The target is a response regulator from Hyphomicrobiales, and the sequence here may be just one domain of the protein.

Target sequence: MPPVTVLVVEDEPLLRMAAIDMVESAGFTAVEAADATQAVEILQSRMDICIVFTDIDMPRGIDGLRLAALIRDRWPPIHVIIT

The site combines a helical face, including L14, L15, A18, A19, M22, V23 and A26, with the loop residue F28 and the strand residues I51, F53, I81 and T83. It is largely nonpolar, with acidic side chains at E10, E12, D21, D55 and D57. The binder is a 94-residue minibinder that meets it mainly through its first two helices.

Starting binder: MKKVLKELRLFKEVAEEARRVLRFASKQYPHDPELVLEIIRTFFTILKFIFRKIEPPVYREYRRFRRKGGHGHGGDRGRRRRRFRRKRRRRRRR

Co-folded model of the target and the binder:
């Protein structure tokens, strides 16, 4: 199983935990963020994130669409999945 | 209130099935992570749909609690977060 690290960005705790459980059940490594600010902080500190799984409907700060655009601009190898 | 419990039970049942399917799929297709990610996306869409059927007062109260500070507890309604907390992980939560 290749080691794939997925950053899950979701502000609702129940949905976030379900996503983490699914990522881990698939054999991937999961890292969680509750909002785009945490997601950016994680991306600045880790070099192993391959995939960002983000919810478009996040409340404060930048939303998932803006987060995806930022990631594509600043970390272009990362694949962003918007849900 | 009985509707909220029914939808929460359905959410949990679908989440458990998703875990079973994903464990199976990851073993059957170890060289196709894009397929496995698409299965995750599909199950998450279903879970979001079920979550939106949960009544607003319960949802609002839960959000208010989280926003205040949210680390948690191990609650009872609870299902909290954090893989870091329980061996899933410990809370932290936020």
């Amino acid at each position: 199983m290749p080691p794939v690290t997925v950053l899950v960005v979701e502000d609702e705790p129940l949905l976030r935990m379900a996503a983490i459980d699914m990522v881990e059940s698939a054999g991937f490594t999961a890292v969680e963020a509750a909002d785009a600010t945490q997601a950016v902080e994680i991306l600045q500190s880790r070099m192993d994130i391959c995939i960002v799984f983000t919810d478009i409907d996040m409340p404060r700060g930048i939303d998932g669409l803006r987060l995806a655009a930022l990631i594509r601009d600043r970390w272009p190898p990362i694949h962003v999945i918007i849900t | 209130m009985k509707k909220v419990l029914k939808e929460l039970r359905l959410f949990k049942e679908v989440a458990e099935e998703a875990r079973r399917v994903l464990r199976f799929a990851s073993k059957q297709y170890p060289h196709d992570p894009e397929l496995v990610l698409e299965i995750i996306r599909t199950f998450f869409t279903i879970l979001k749909f079920i979550f939106r059927k949960i009544e607003p007062p319960v949802y609002r109260e839960y959000r208010r609690f989280r926003r205040k500070g949210g680390h948690g507890h191990g609650g009872d309604r609870g299902r909290r977060r954090r893989r870091f907390r329980r061996k899933r992980r410990r809370r932290r939560r936020r």

All structures and binding effects described here are computed, and none has been measured. Each step makes one replacement in the incumbent, the best design so far.

## Step 1: S26->M

Binder S26, in helix 1, rests against target A26. Honestly, the S26->M mutant looks like a step backward in predicted binding. Methionine still touches that alanine, but binder L22 loses its own contact with it, and binder P33 comes off target F28. The new side chain may disturb neighbouring packing without adding any. The incumbent stays.

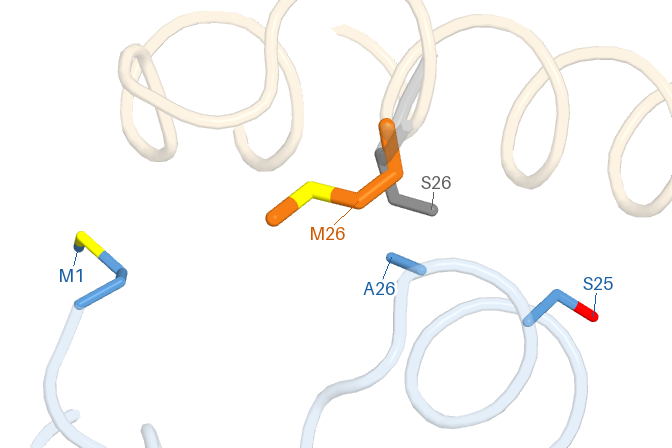
S26->M beside target M1, S25 and A26, with the old side chain gray, the new one orange and target residues blue. These views use one predicted model apiece and draw its polar contacts as dashes; the description keeps to bonds found in a majority of the models.

## Step 2: L47->G

Binder L47, in helix 2, lies against target M22. The L47->G variant shows a large loss of predicted affinity and is dropped. No reliable bound arrangement emerges for it. Glycine removes the nonpolar side chain and makes the helix more flexible, and either effect could be responsible.

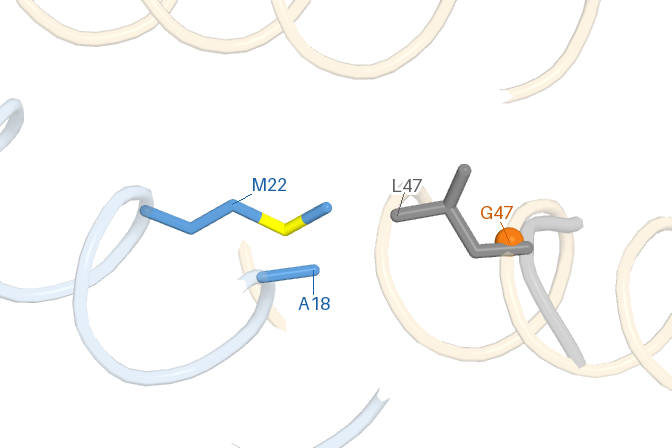
L47->G with target A18 and M22.

## Step 3: F51->H

Binder F51, in helix 2, contacts target E12, L14 and L15. Against the incumbent, F51->H likely wins on predicted binding. Histidine keeps the same neighbours while the binder settles into a different position. A smaller, more polar ring plausibly suits a spot where leucines meet an acidic side chain. This design becomes the incumbent.

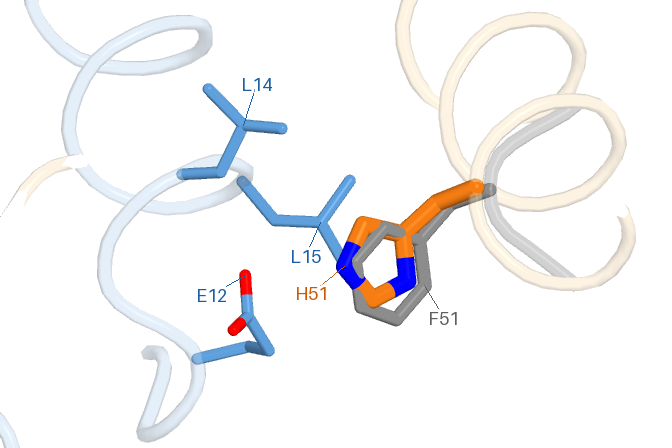
F51->H with target E12, L14 and L15.

## Step 4: V36->R

In the incumbent, binder V36 of helix 2 touches target F28. Honestly, the V36->R mutant looks like an improvement in modelled binding. Arginine keeps that contact and hydrogen-bonds to the backbone of target A26, which binder I40 also reaches as the complex readjusts. Arginine's long stem can cover a ring while its tip donates to a backbone carbonyl, which probably explains the gain. R36 is carried forward with H51.

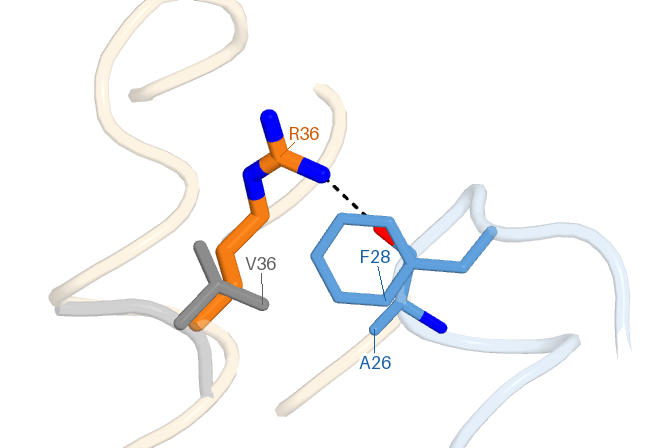
V36->R with target A26 and F28.

## Step 5: R52->P

Binder R52, in helix 2, forms a salt bridge with target D57. For R52->P, predicted affinity falls sharply. The variant has no dependable placement on the target and is discarded. Proline removes the charge and also tends to break helices, so the loss cannot be assigned to the salt bridge alone.

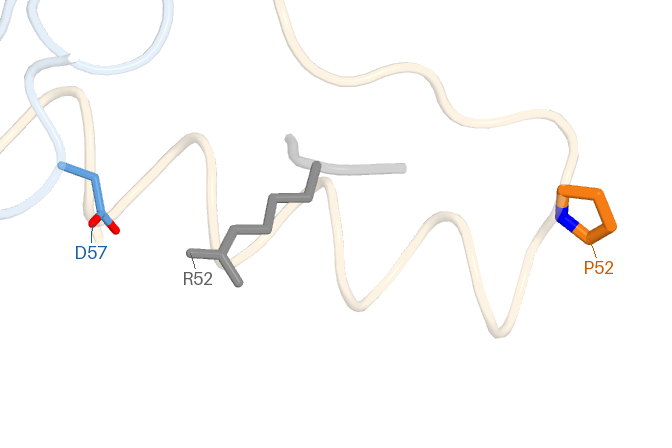
R52->P near target D57, with the variant laid onto the earlier design's pose.

## Step 6: F43->Y

Binder F43, in helix 2, sits against target M22. Against the incumbent, F43->Y likely ties on predicted binding. Tyrosine keeps the methionine contact. Elsewhere, binder R67 pairs with target D57, while binder R19 leaves target D21 and S25. The added hydroxyl seems tolerated but unhelpful, and F43 stays.

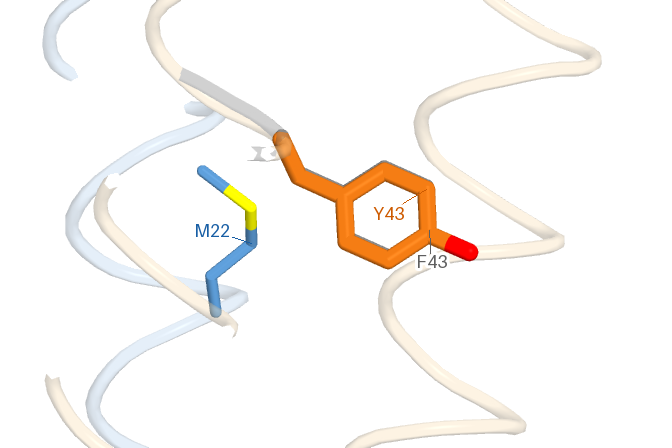
F43->Y with target M22.

## Step 7: S26->A

Binder S26 touches target A26 from helix 1. Honestly, the S26->A mutant looks like a wash in computed binding. Alanine makes the same contact, which suggests that the serine hydroxyl contributes little. The incumbent is unchanged.

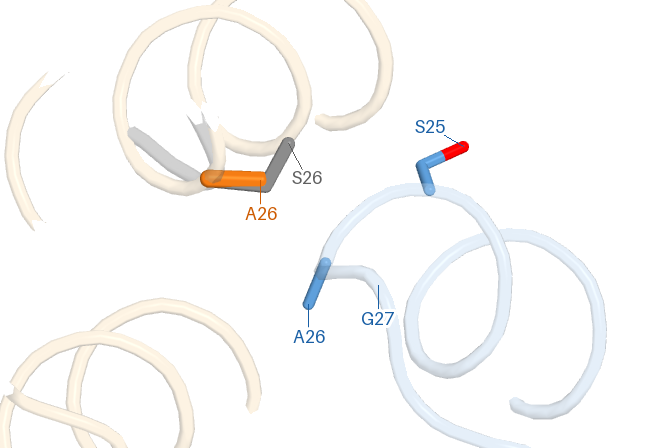
Binder S26->A with target S25, A26 and G27.

## Step 8: K87->L

Binder K87 lies in the basic tail and has no persistent contact with the target. The K87->L variant comes out at parity in predicted affinity. The binder sits somewhat differently, but leucine finds no lasting partner either, so this charge appears dispensable. The replacement is not kept.

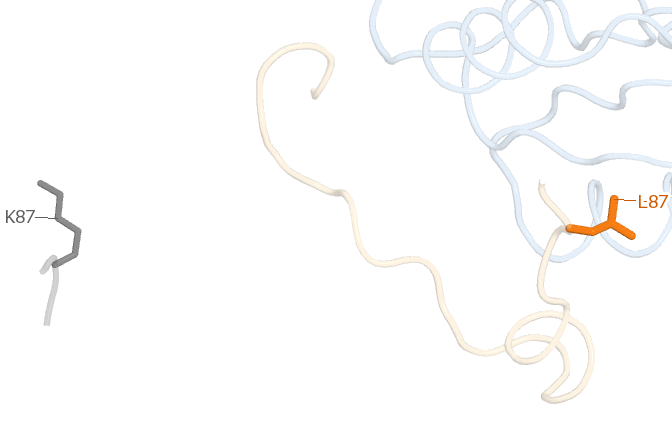
K87->L, with the old binder laid onto the new pose and no target residue close enough to draw.

## Step 9: R91->F

Binder R91, farther along the tail, also has no steady partner on the target. Compared with the incumbent, R91->F is predicted to bind about as well. The docking changes, yet phenylalanine remains unengaged. An aromatic ring presumably offers little without a surface to lie on, and R91 stays.

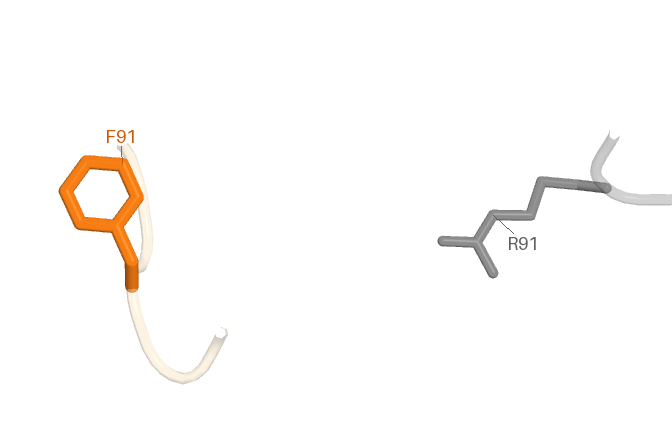
R91->F, with the old binder laid onto the new pose and no target residue within drawing range.

## Step 10: F44->H

Binder F44, in helix 2, reaches target E10, L15, A19, M22, F53 and T83. Honestly, the F44->H mutant looks like a wash in predicted binding. In a rearranged complex, histidine still touches F53 and T83 and hydrogen-bonds to E10 and T83, but gives up the target helix. The polar bonds may offset the lost packing. The incumbent keeps F44.

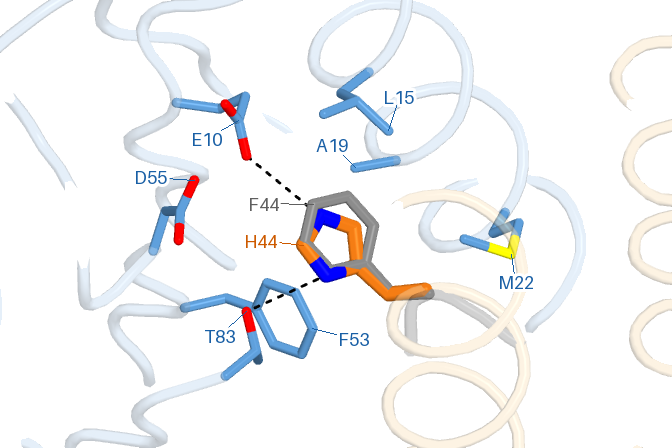
F44->H with target E10, L15, A19, M22, F53, D55 and T83.

## Step 11: R64->A

Binder R64, in helix 3, makes no sustained contact with the target. R64->A leaves predicted affinity about level. Alanine makes no such contact either, consistent with a position outside the interface. Binder R19 again leaves target D21 and S25 at no evident cost. The replacement is set aside.

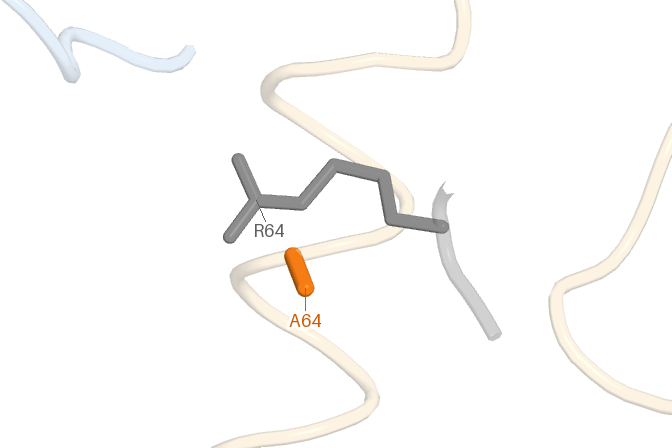
R64->A, with the old binder laid onto the new pose and no target residue near enough to show.

## Step 12: F11->E

Binder F11, in helix 1, covers target L14, L15 and A18. Against the incumbent, F11->E likely loses heavily on predicted binding. The variant cannot be placed on the target with confidence and is rejected. Glutamate removes a broad ring and brings charge to a nonpolar patch, both plausible penalties.

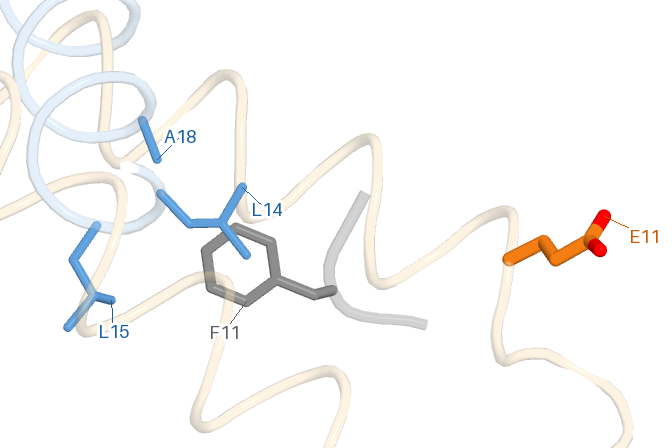
F11->E near target L14, L15 and A18, with the variant laid onto the earlier design's pose.

## Step 13: L22->Y

Binder L22, in helix 1, nestles against target M22, S25 and A26. Honestly, the L22->Y mutant looks like a long step backward in modelled binding. No trustworthy complex emerges. Tyrosine may be too long and rigid for the space between the helices, though there are no contacts to confirm this. L22 stays.

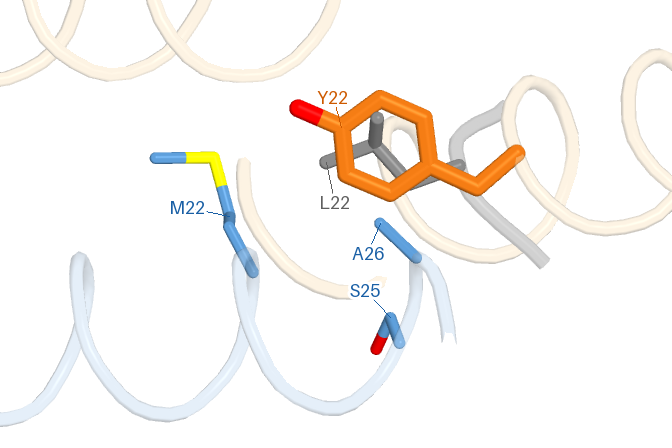
L22->Y with target M22, S25 and A26.

## Step 14: S26->F

Binder S26 has target A26 as its partner. The S26->F variant gives parity in predicted affinity and is not adopted. Phenylalanine touches target A26 and extends to G27. Since both alanine and phenylalanine are tolerated, size alone cannot explain methionine's setback in step 1. This position seems to offer little to gain.

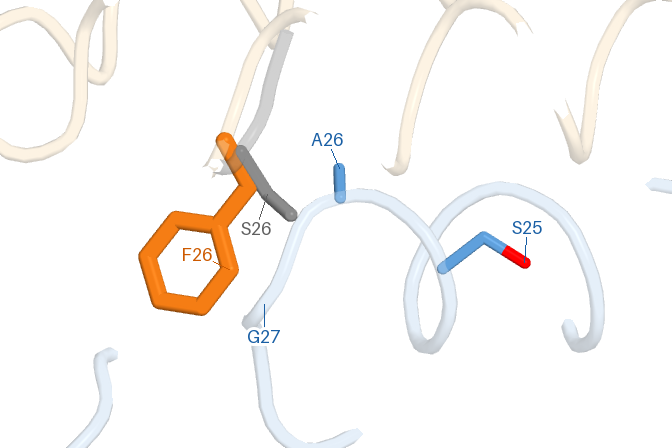
S26->F with target S25, A26 and G27.

## Step 15: F11->L

Binder F11 spans the patch formed by target L14, L15 and A18. Against the incumbent, F11->L likely loses on predicted binding by a wide margin. Leucine only grazes target L14. Binder R41 gains a contact with target F53 and binder K48 a hydrogen bond to target T83, while binder R19 leaves target D21 and S25. Taken with step 12, this suggests that the patch needs the ring's reach and breadth as well as its nonpolar character. F11 stays.

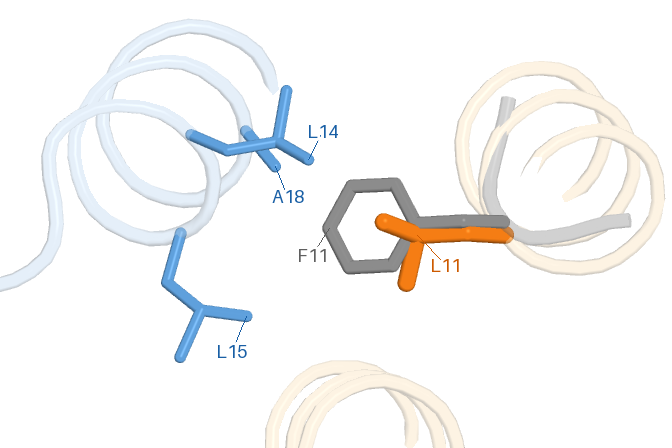
F11->L with target L14, L15 and A18.

## Step 16: F44->L

Binder F44 bridges the target's helix and strands, touching E10, L15, A19, M22, F53 and T83. Honestly, the F44->L mutant looks like a wash in computed binding. Leucine retains A19, M22 and T83. As the binder repositions, its L37 picks up target F53 and its H51 hydrogen-bonds to target E12, while its R19 leaves target D21 and S25. As with histidine, new interactions may compensate for a smaller side chain. The incumbent stands.

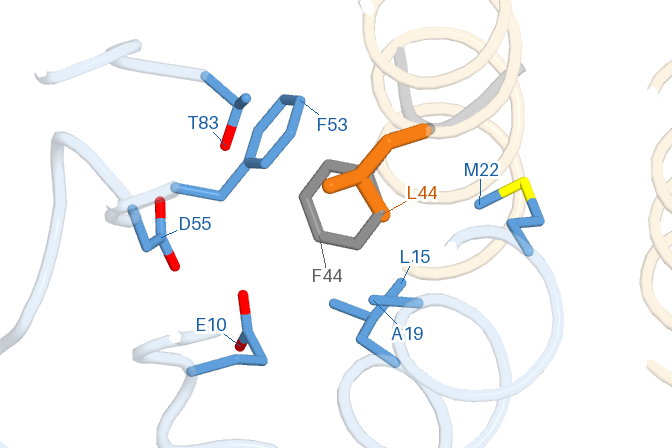
F44->L with target E10, L15, A19, M22, F53, D55 and T83.

## Step 17: R36->E

Binder R36 lies on target F28 and hydrogen-bonds to the backbone of target A26. With R36->E, predicted affinity drops. Glutamate touches both residues, but the hydrogen bond disappears, the binder moves, and its I40 loses target A26. Like valine, a charged glutamate side chain cannot donate to a carbonyl, which supports the reading of step 4. R36 is retained.

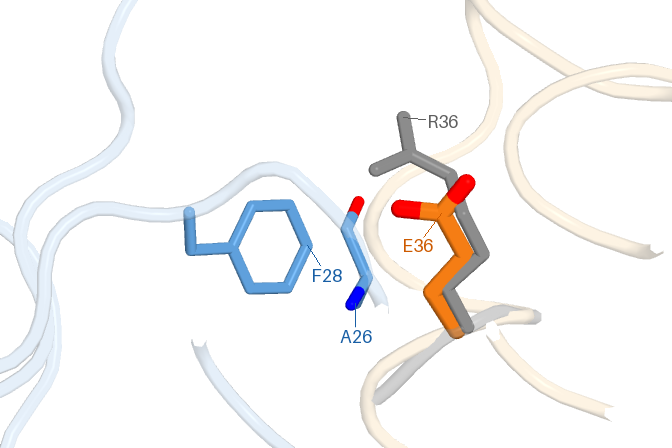
R36->E with target A26 and F28.

## Step 18: I40->F

Binder I40, in helix 2, fits among target M22, V23, A26, F28 and F53. Against the incumbent, I40->F likely loses on predicted binding. The ring gains target A19 but leaves A26 and F28, and the interface rearranges. Binder R19 reaches target M22 and binder R41 reaches target F53, but binder L37 loses target I81 and binder F44 loses target E10 and M22. The extra bulk probably displaces well-fitted neighbours, so I40 stays.

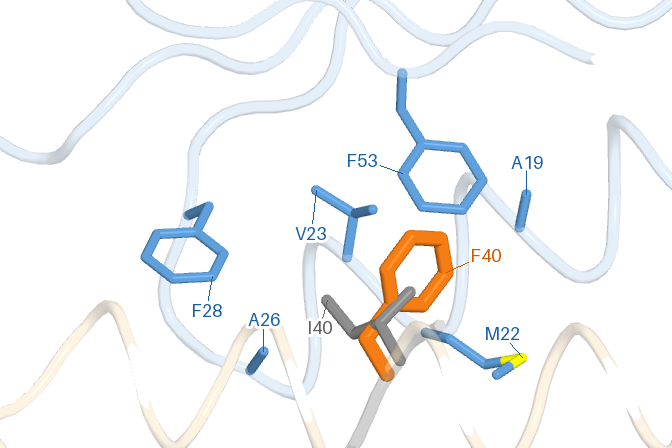
I40->F with target A19, M22, V23, A26, F28 and F53.

## Step 19: F43->L

Binder F43 flanks target M22. Honestly, the F43->L mutant looks like a wash in predicted binding. Leucine only brushes the methionine. The binder reseats, with its K48 gaining a hydrogen bond to target T83 and its F44 losing target E10. With tyrosine also tolerated, close packing here seems to matter little. The replacement is not taken.

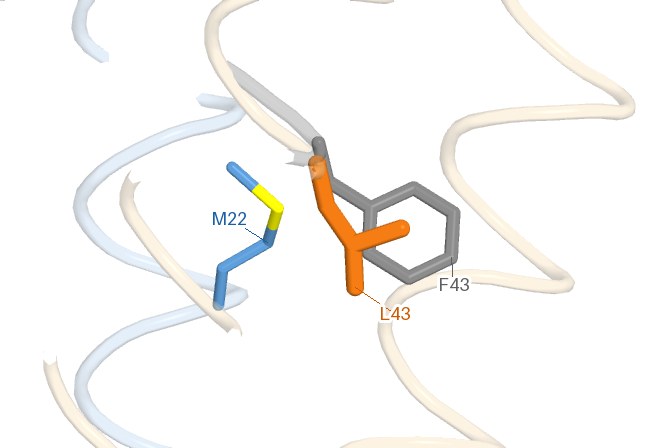
F43->L with target M22.

## The resulting design

The best design overall carries F51->H and V36->R. Its modelled interface is confident, and its predicted binding is far better than the starting binder's.

Final binder: MKKVLKELRLFKEVAEEARRVLRFASKQYPHDPELRLEIIRTFFTILKFIHRKIEPPVYREYRRFRRKGGHGHGGDRGRRRRRFRRKRRRRRRR

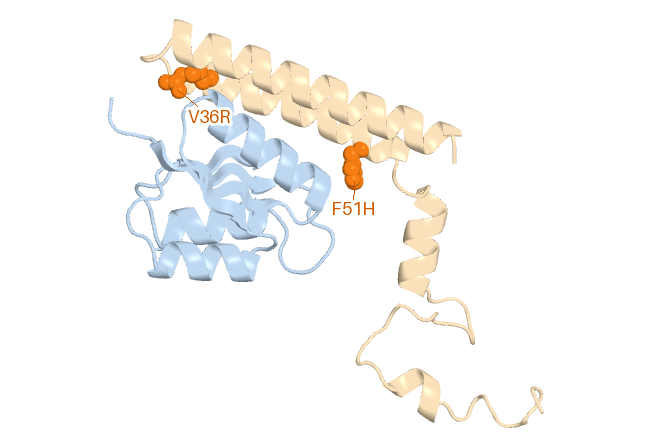
The whole final complex, with the target pale blue, the binder pale orange and side chains that differ from the start as orange spheres.

## What this target wants

The predictions favor a closely fitted nonpolar core. In the binder, that means a broad ring at 11 over target L14, L15 and A18, leucine at 22 and 47 around target M22, and isoleucine at 40 between target M22, F28 and F53. At the margins they favor a polar ring at binder 51 beside target E12, and a long hydrogen-bond donor at binder 36 that can cover target F28 and reach the A26 backbone. Binder K48 and R52 supply positive charge opposite target D55 and D57, though the value of those salt bridges is not isolated.

Binder positions 43 and 44 accept the alternatives tried without predicted gain, as do 64, 87 and 91 away from the interface. The predictions argue against leucine or glutamate at binder 11, aromatic bulk at 22 or 40, methionine at 26, glutamate at 36, and the helix-weakening residues glycine at 47 and proline at 52.